The chemical problem at this site was how to grip a surface of short strands, loops and a little helix, where small hydrophobic side chains lay among glycines and charged groups. The target was an alpha fucosidase A-like C-terminal domain-containing protein from Microbacteriaceae, and the binder was a 126-residue nanobody.

Target sequence: MLLGSDDETLTVLPALPSVWARGAVTGLRARGGLVVDRLEWSPGRASLTVRRVPGAEWLVPADGTRLRTPRDAVPRVDGREVSGGLAIGTEPVRVDVEWRD

Starting nanobody: QVQLVESGGGLVQAGGSLRLSCAASGRTFSSFGMGWFRQAQGKEREFVATIYWDGGKTYYTNSVKGRFTISRDDATNTVYLQMNSLKPEDTAIYYCAAATAFPLDRYDDASWYLYWGQGTQVTVSS

Predicted complex (target, then binder):
């Protein structure tokens, strides 16, 4: 499983098989009207581009979207660390995660 | 890319009112959370107000609560700041700004706003 989601949470690489040390996928759908246009990973890192589909405002979680990451690493959105709920609009934003093996 | 252009600034007596407008061009306006910031001469830029993408949530700095109202009209790609009961301390250049995302506890952090207008001067005389 490369992406987990519920109404409040987007989970990055929750169950990455060890034989998939690096890879990329496109067009993943998530709850709340979120689309991950691209998710790519390599040892100790992942990058994804996420946006909300236009017209899905009624699916917006009350407290934004919480990002869950490998080893609970603090994600960076457009280069800045995020530790709470994230308000994501319809324009793509880049999320980067780095962790130690 | 989006361009933001503010208008509606000027000179006004204390206790008066002004309505600032910010027109956006380029991209669909509904794609942005919109905010107003201000900078008085010799001071750091400070947060004034922000409004969510869907217009459902608004946030204000404490010094303007009850006096200023932010609103948006996505059909015309315009955000407004209605400023009532103006005080000399409100004198500043007012900037319109747009964000594609922000943490909910950082809506007042200017660094999360990616696009900025040129600003409009508001001067409140005593």
């Amino acid at each position: 499983m490369l992406l987990g989601s519920d109404d409040e949470t987007l989970t990055v690489l929750p169950a990455l098989p060890s034989v998939w040390a690096r890879g990329a996928v496109t067009g993943l759908r998530a709850r709340g009207g979120l689309v991950v246009d691209r998710l790519e990973w390599s040892p100790g890192r992942a990058s994804l581009t996420v946006r909300r589909v236009p017209g899905a405002e009624w699916l917006v979680p009350a407290d934004g979207t919480r990002l869950r990451t490998p080893r609970d690493a603090v994600p960076r959105v457009d280069g800045r660390e995020v530790s709470g709920g994230l308000a994501i609009g319809t324009e793509p934003v880049r999320v980067d995660v780095e962790w130690r093996d | 890319q989006v361009q933001l252009v503010e208008s509606g600034g000027g000179l006004v007596q204390a206790g008066g009112s002004l309505r600032l407008s910010c027109a956006a061009s380029g991209r669909t306006f509904s794609s942005f959370g919109m905010g107003w910031f201000r900078q008085a001469q010799g001071k750091e830029r400070e947060f004034v107000a922000t409004i969510y993408w869907d217009g459902g949530k608004t946030y204000y700095t404490n010094s303007v609560k009850g006096r200023f109202t932010i609103s948006r009209d996505d059909a015309t790609n315009t955000v407004y700041l209605q400023m009532n009961s103006l005080k000399p301390e409100d004198t500043a250049i007012y900037y319109c700004a747009a964000a594609t995302a922000f943490p909910l506890d950082r809506y007042d952090d200017a660094s999360w706003y990616l696009y900025w207008g040129q600003g409009t001067q508001v001067t409140v005389s005593s």

All structures and binding effects came from computed models of the complex, not from measurements. Numbering runs sequentially along each chain and follows no antibody scheme. Each substitution was made in the working design, meaning the best nanobody up to that point.

## Trial 1: Leu104→Ile

Against the starting design, Leu104→Ile in CDR3 was computed to be strongly positive for binding. Both residues touched target Asp63 and made a backbone hydrogen bond with target Gly85, but isoleucine also packed against that glycine. Elsewhere, binder Ser30 and Trp53 gained contact with target Glu57, and binder Asp54 with target Trp58. The β-branched side chain may have seated the whole nanobody better, and it was kept.

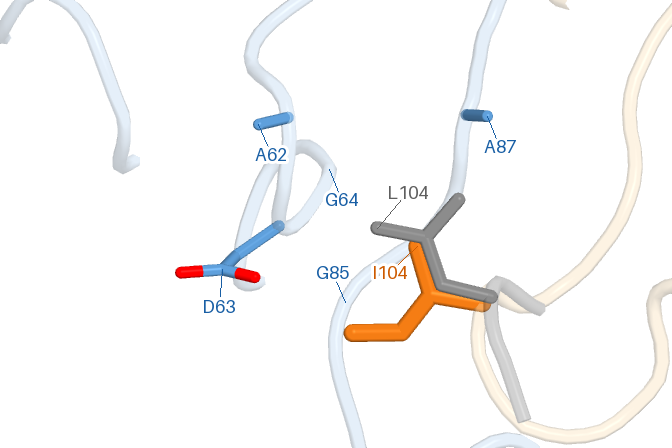
Leu104→Ile near target Asp63 and Gly85, with the old side chain gray, the new one orange and target residues blue. These views use one predicted model apiece and draw its polar contacts as dashes; the description keeps to bonds found in a majority of the models.

## Trial 2: Arg27→Lys

Arg27→Lys in CDR1 was predicted to benefit binding. Lysine preserved arginine's packing and salt bridge with target Glu91, so the contacts did not explain the gain. Lys27 joined the working design.

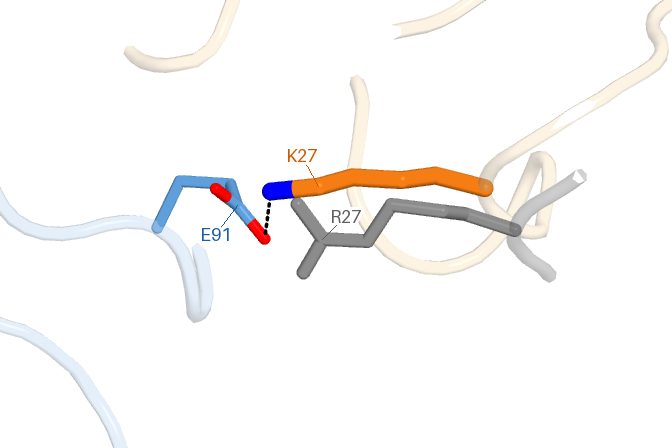
Arg27→Lys beside target Glu91.

## Trial 3: Lys57→Arg

In silico, affinity declined with Lys57→Arg in CDR2. Lysine had rested on target Ala62, whereas arginine touched target Val60 and hydrogen-bonded to the backbone there and at Pro61. Although CDR3 gained some packing, binder Tyr52 lost its Val60 contact and its hydrogen bond to Ala62, and binder Ser30 left target Glu57. Arginine possibly competed with Tyr52 for this loop, and lysine stayed.

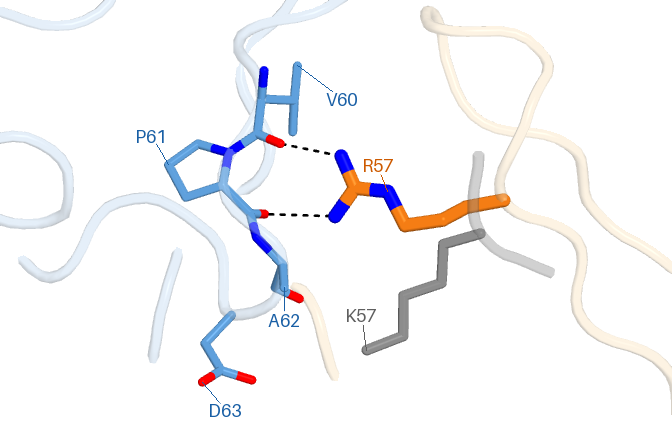
Lys57→Arg along the target loop from Val60 to Asp63.

## Trial 4: Asp54→Ser

For Asp54→Ser in CDR2, the predicted binding was worse. Aspartate had lain against target Trp58, while the shorter serine only grazed it and neighbouring Glu57. Binder Ser30 also lost its packing on Glu57, and binder Tyr52 its bond to target Ala62, suggesting that Asp54 helped steady the surrounding interface.

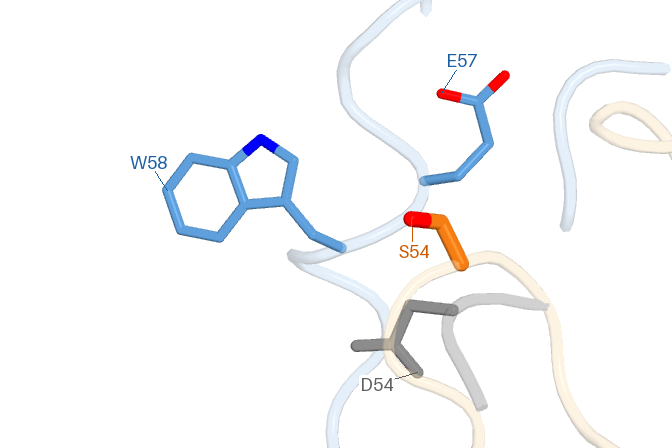
Asp54→Ser beside target Glu57 and Trp58.

## Trial 5: Pro103→Phe

Pro103→Phe in CDR3 brought a large decrease in computed binding. Proline had nestled against target Val82 and Leu86, but phenylalanine could not be placed reliably. Excess bulk or the loss of proline's backbone constraint could have been responsible.

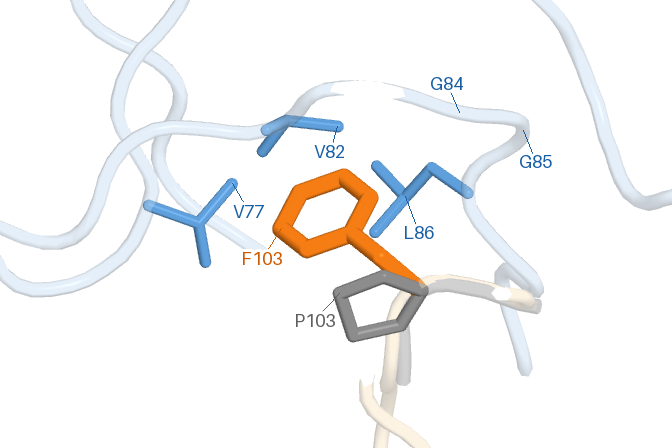
Pro103→Phe near target Val77, Val82 and Leu86.

## Trial 6: Pro103→His

With Pro103→His, predicted affinity fell sharply. In place of proline's contacts with target Val82 and Leu86, the model offered no dependable position for histidine. A polar ring thus fared like a hydrophobic one, pointing to a need for proline's compactness or rigidity.

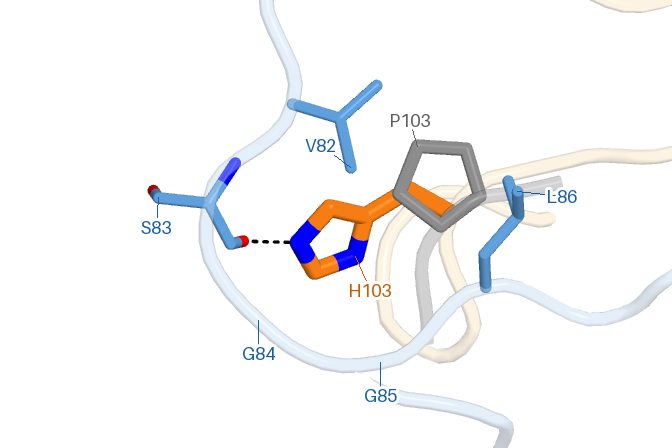
Pro103→His alongside target Val82 through Leu86.

## Trial 7: Ser30→Ile

Compared with the working design, Ser30→Ile in CDR1 was modelled as strongly negative for binding. Both side chains touched target Glu57, so the contacts left the drop unexplained. One possibility was that the carboxylate preferred a small hydroxyl neighbour to a bulkier hydrocarbon.

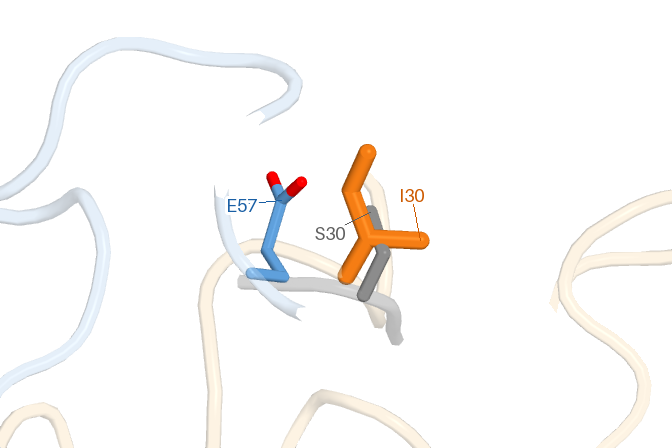
Ser30→Ile next to target Glu57.

## Trial 8: Ile104→Leu

The reversion Ile104→Leu was predicted to be highly detrimental. Leucine retained the backbone bond with target Gly85 and the contact with target Asp63, but packed against target Gly64 instead of Gly85. Binder Tyr52 lost its hold on target Ala62, as did binder Trp53 on target Val60. Because these side chains are isomers, the difference probably lay in where they branched. Ile104 remained.

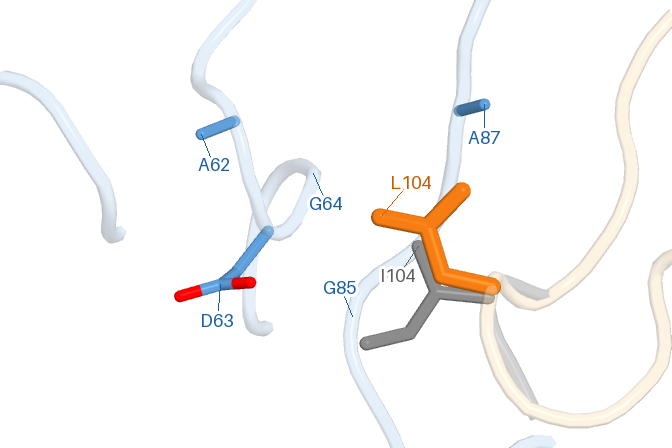
Ile104→Leu among target Asp63, Gly64 and Gly85.

## Trial 9: Ala101→Tyr + Phe102→Tyr

With Ala101→Tyr + Phe102→Tyr in CDR3, modelled affinity improved over the working design. Alanine had scarcely reached the target, whereas Tyr101 lay against target Val77, Asp78 and Val93 and hydrogen-bonded to Asp78. Its ring suited the valines and its hydroxyl the acid. Tyr102 kept phenylalanine's packing and backbone bond with target Ala87.

Binder Tyr52 also gained contact with Ala87 and a bond to the backbone of target Pro61, while binder Pro103 and Trp112 lost target Leu86 and Val82, respectively. Neither substitution was tried alone, so neither could take the credit. Both were carried forward.

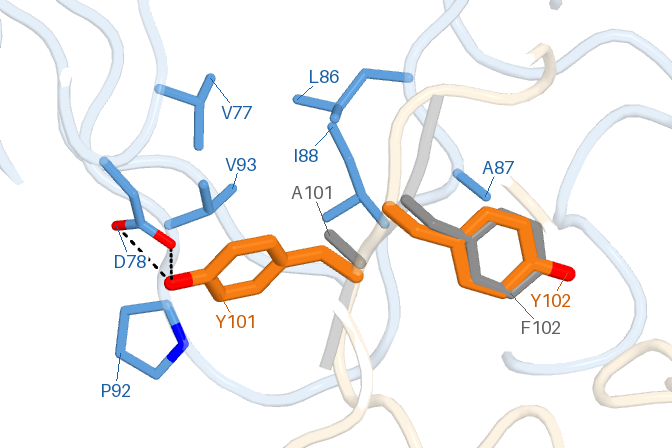
Ala101→Tyr + Phe102→Tyr with target Val77, Asp78, Ala87 and Val93.

## Trial 10: Tyr52→Trp

The prediction for Tyr52→Trp in CDR2 came out worse. Tyrosine had covered target Val60, Pro61, Ala62 and Ala87, hydrogen-bonding to the backbone at Pro61 and Ala62. Tryptophan kept only the Val60 contact, and binder Lys57 lost its salt bridge to target Asp63. The larger ring apparently could not reproduce the phenol's geometry.

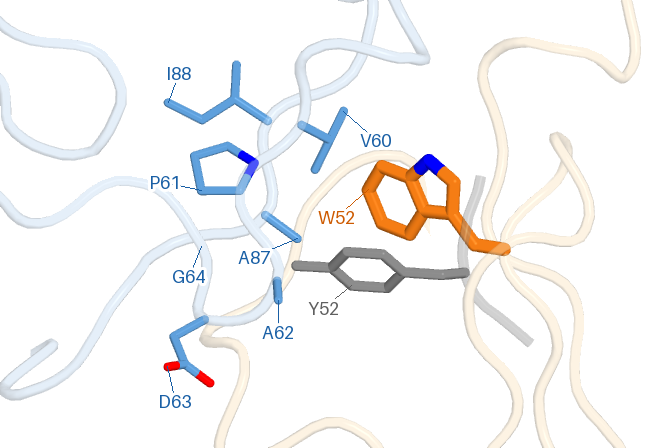
Tyr52→Trp near target Val60, Pro61, Ala62 and Ala87.

## Trial 11: Ile104→His

The computed change in binding for Ile104→His was a decrease. Histidine added hydrogen bonds to target Asp63 and the backbone of target Ala62, and kept the backbone bond with target Gly85 while losing the packing there. Binder Tyr52 gave up its bond to target Pro61 and its packing on Ala62, and binder Lys57 lost its salt bridge. The new bonds seemingly did not repay those losses.

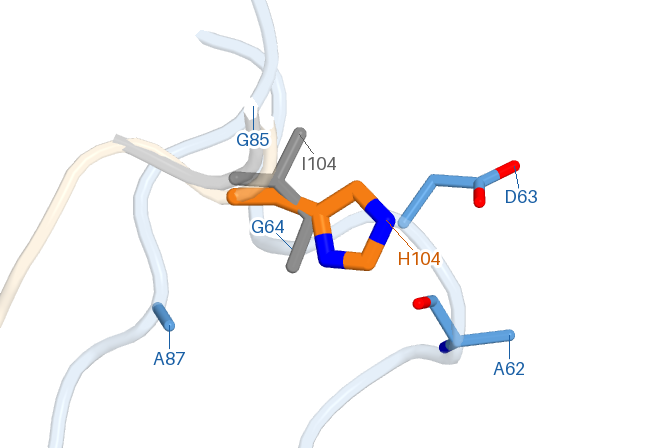
Ile104→His near target Ala62, Asp63 and Gly85.

## Trial 12: Ser31→Asp

For Ser31→Asp in CDR1, expected affinity declined. Serine had hydrogen-bonded to target Thr90, which aspartate only brushed. Trading a hydroxyl for a carboxylate removed a hydrogen-bond donor, and the added charge may have been unwelcome at this acidic site.

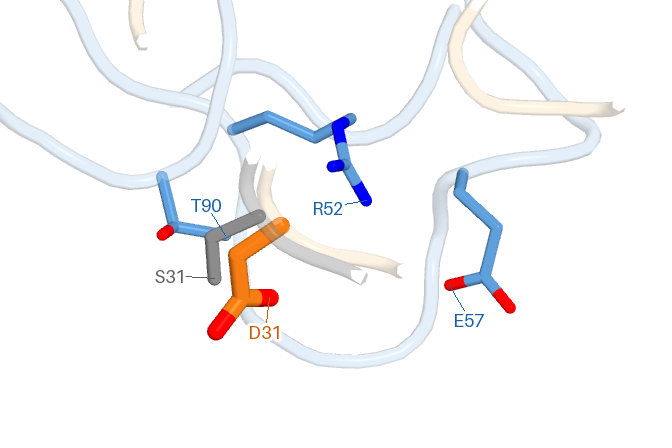
Ser31→Asp with target Arg52, Glu57 and Thr90.

## Trial 13: Tyr52→Glu

Relative to the working design, Tyr52→Glu was computed to be negative for binding. Glutamate made no lasting contact, forfeiting all of tyrosine's packing and hydrogen bonds, and binder Lys57 lost its packing on target Ala62 and its bridge to target Asp63. A flexible acid was probably a poor match for nonpolar side chains and backbone carbonyls.

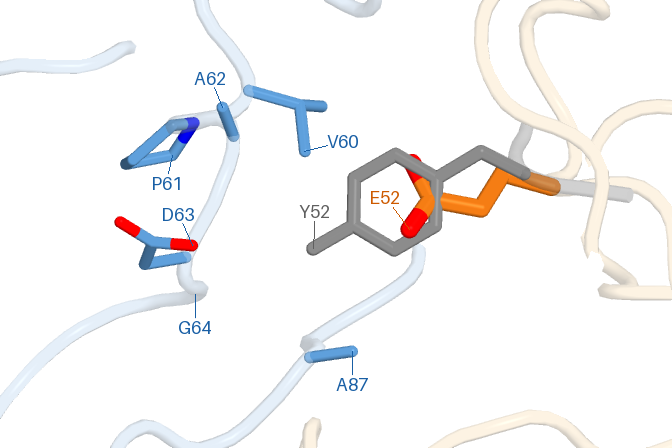
Tyr52→Glu beside target Val60 through Gly64 and Ala87.

## Trial 14: Tyr102→His

Tyr102→His was predicted to be very harmful to binding. The backbone bond with target Ala87 survived, but the packing against it vanished, and binder Tyr52 lost contacts along target Val60 to Ala62. Phenylalanine and tyrosine had both covered Ala87, suggesting that histidine was too small or too polar.

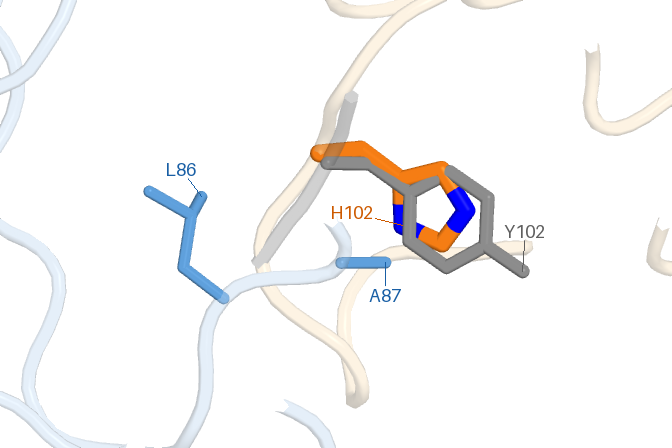
Tyr102→His beside target Leu86 and Ala87.

## Trial 15: Tyr59→Met

In silico, Tyr59→Met in CDR2 raised affinity above that of the working design. Tyrosine had only skimmed target Ala62, methionine had no consistent partner, and binder Tyr52 lost contact with target Ala87. Nothing in these contacts accounted for the gain, but Met59 was carried forward.

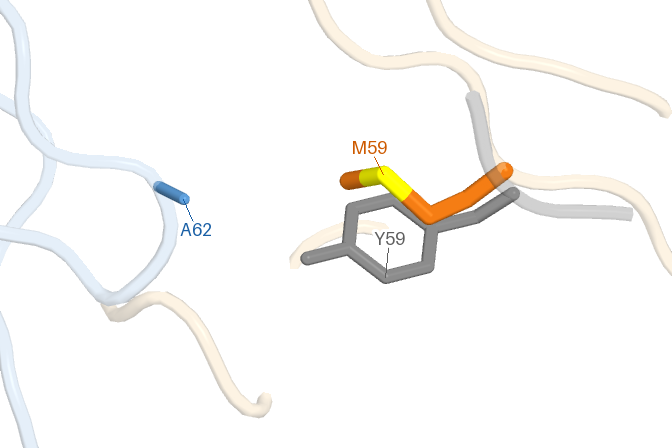
Tyr59→Met near target Ala62.

## Trial 16: Phe29→Leu

For Phe29→Leu in CDR1, the prediction showed little difference. Neither residue steadily engaged the target, and a lost hydrogen bond from binder Ser30 to target Glu57 carried no evident cost. Phe29 stayed.

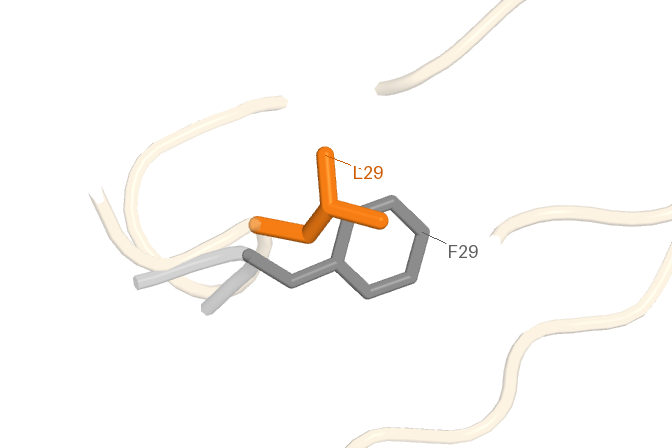
Phe29→Leu, with no target residue close enough to be drawn.

## Trial 17: Lys57→Arg

When Lys57→Arg was tried in the updated working design, predicted affinity declined again. Arginine retained lysine's packing and hydrogen bond at target Ala62 but lost the salt bridge to target Asp63. Target Arg80 gained a bridge with binder Asp109, along with a close like charge from binder Arg106. Both arginine trials suggested that shape mattered at position 57, since the charge was unchanged.

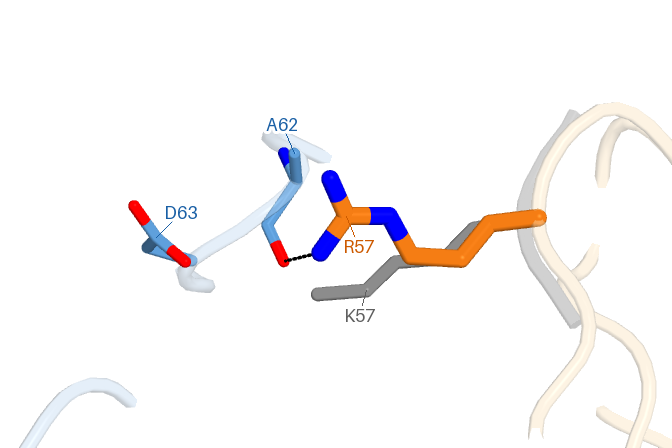
Lys57→Arg beside target Ala62 and Asp63.

## What the predictions favored

The best design overall came from trial 15 and carried Arg27→Lys + Tyr59→Met + Ala101→Tyr + Phe102→Tyr + Leu104→Ile. Its interface was confidently modelled, and its predicted binding was far better than at the start.

Final nanobody: QVQLVESGGGLVQAGGSLRLSCAASGKTFSSFGMGWFRQAQGKEREFVATIYWDGGKTMYTNSVKGRFTISRDDATNTVYLQMNSLKPEDTAIYYCAAATYYPIDRYDDASWYLYWGQGTQVTVSS

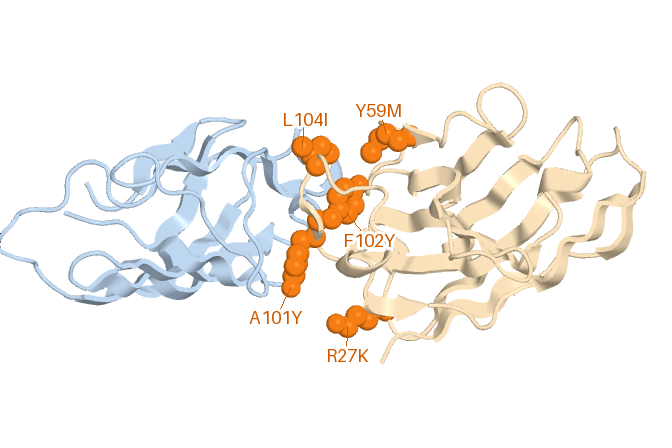
The final complex, with the target pale blue, the binder pale orange and side chains that differ from the start as orange spheres.

The predictions favored a CDR3 whose backbone at Thr100, Tyr102 and Ile104 paired with that of target Gly89, Ala87 and Gly85. The preferred side chains were a six-membered aromatic ring at 102, proline at 103 and β-branched isoleucine at 104. Binder Tyr101 and Trp112 covered the patch around target Val77, though neither contribution was isolated.

In CDR2, the models preferred Tyr52 and Lys57 against the target loop from Val60 to Asp63, and Asp54 against target Trp58. Methionine was favored at binder position 59 for no clear reason. In CDR1, they favored Lys27 opposite target Glu91, and small hydroxyl side chains at 30 and 31 facing target Glu57 and Thr90.

The binder changes to avoid, by these predictions, were chiefly aromatic rings at 103, isoleucine at 30, histidine at 102 and leucine at 104. Acids at 31 or 52, tryptophan at 52 and arginine at 57 also fared worse, and new hydrogen bonds did not pay off when they came with a looser grip by binder Tyr52.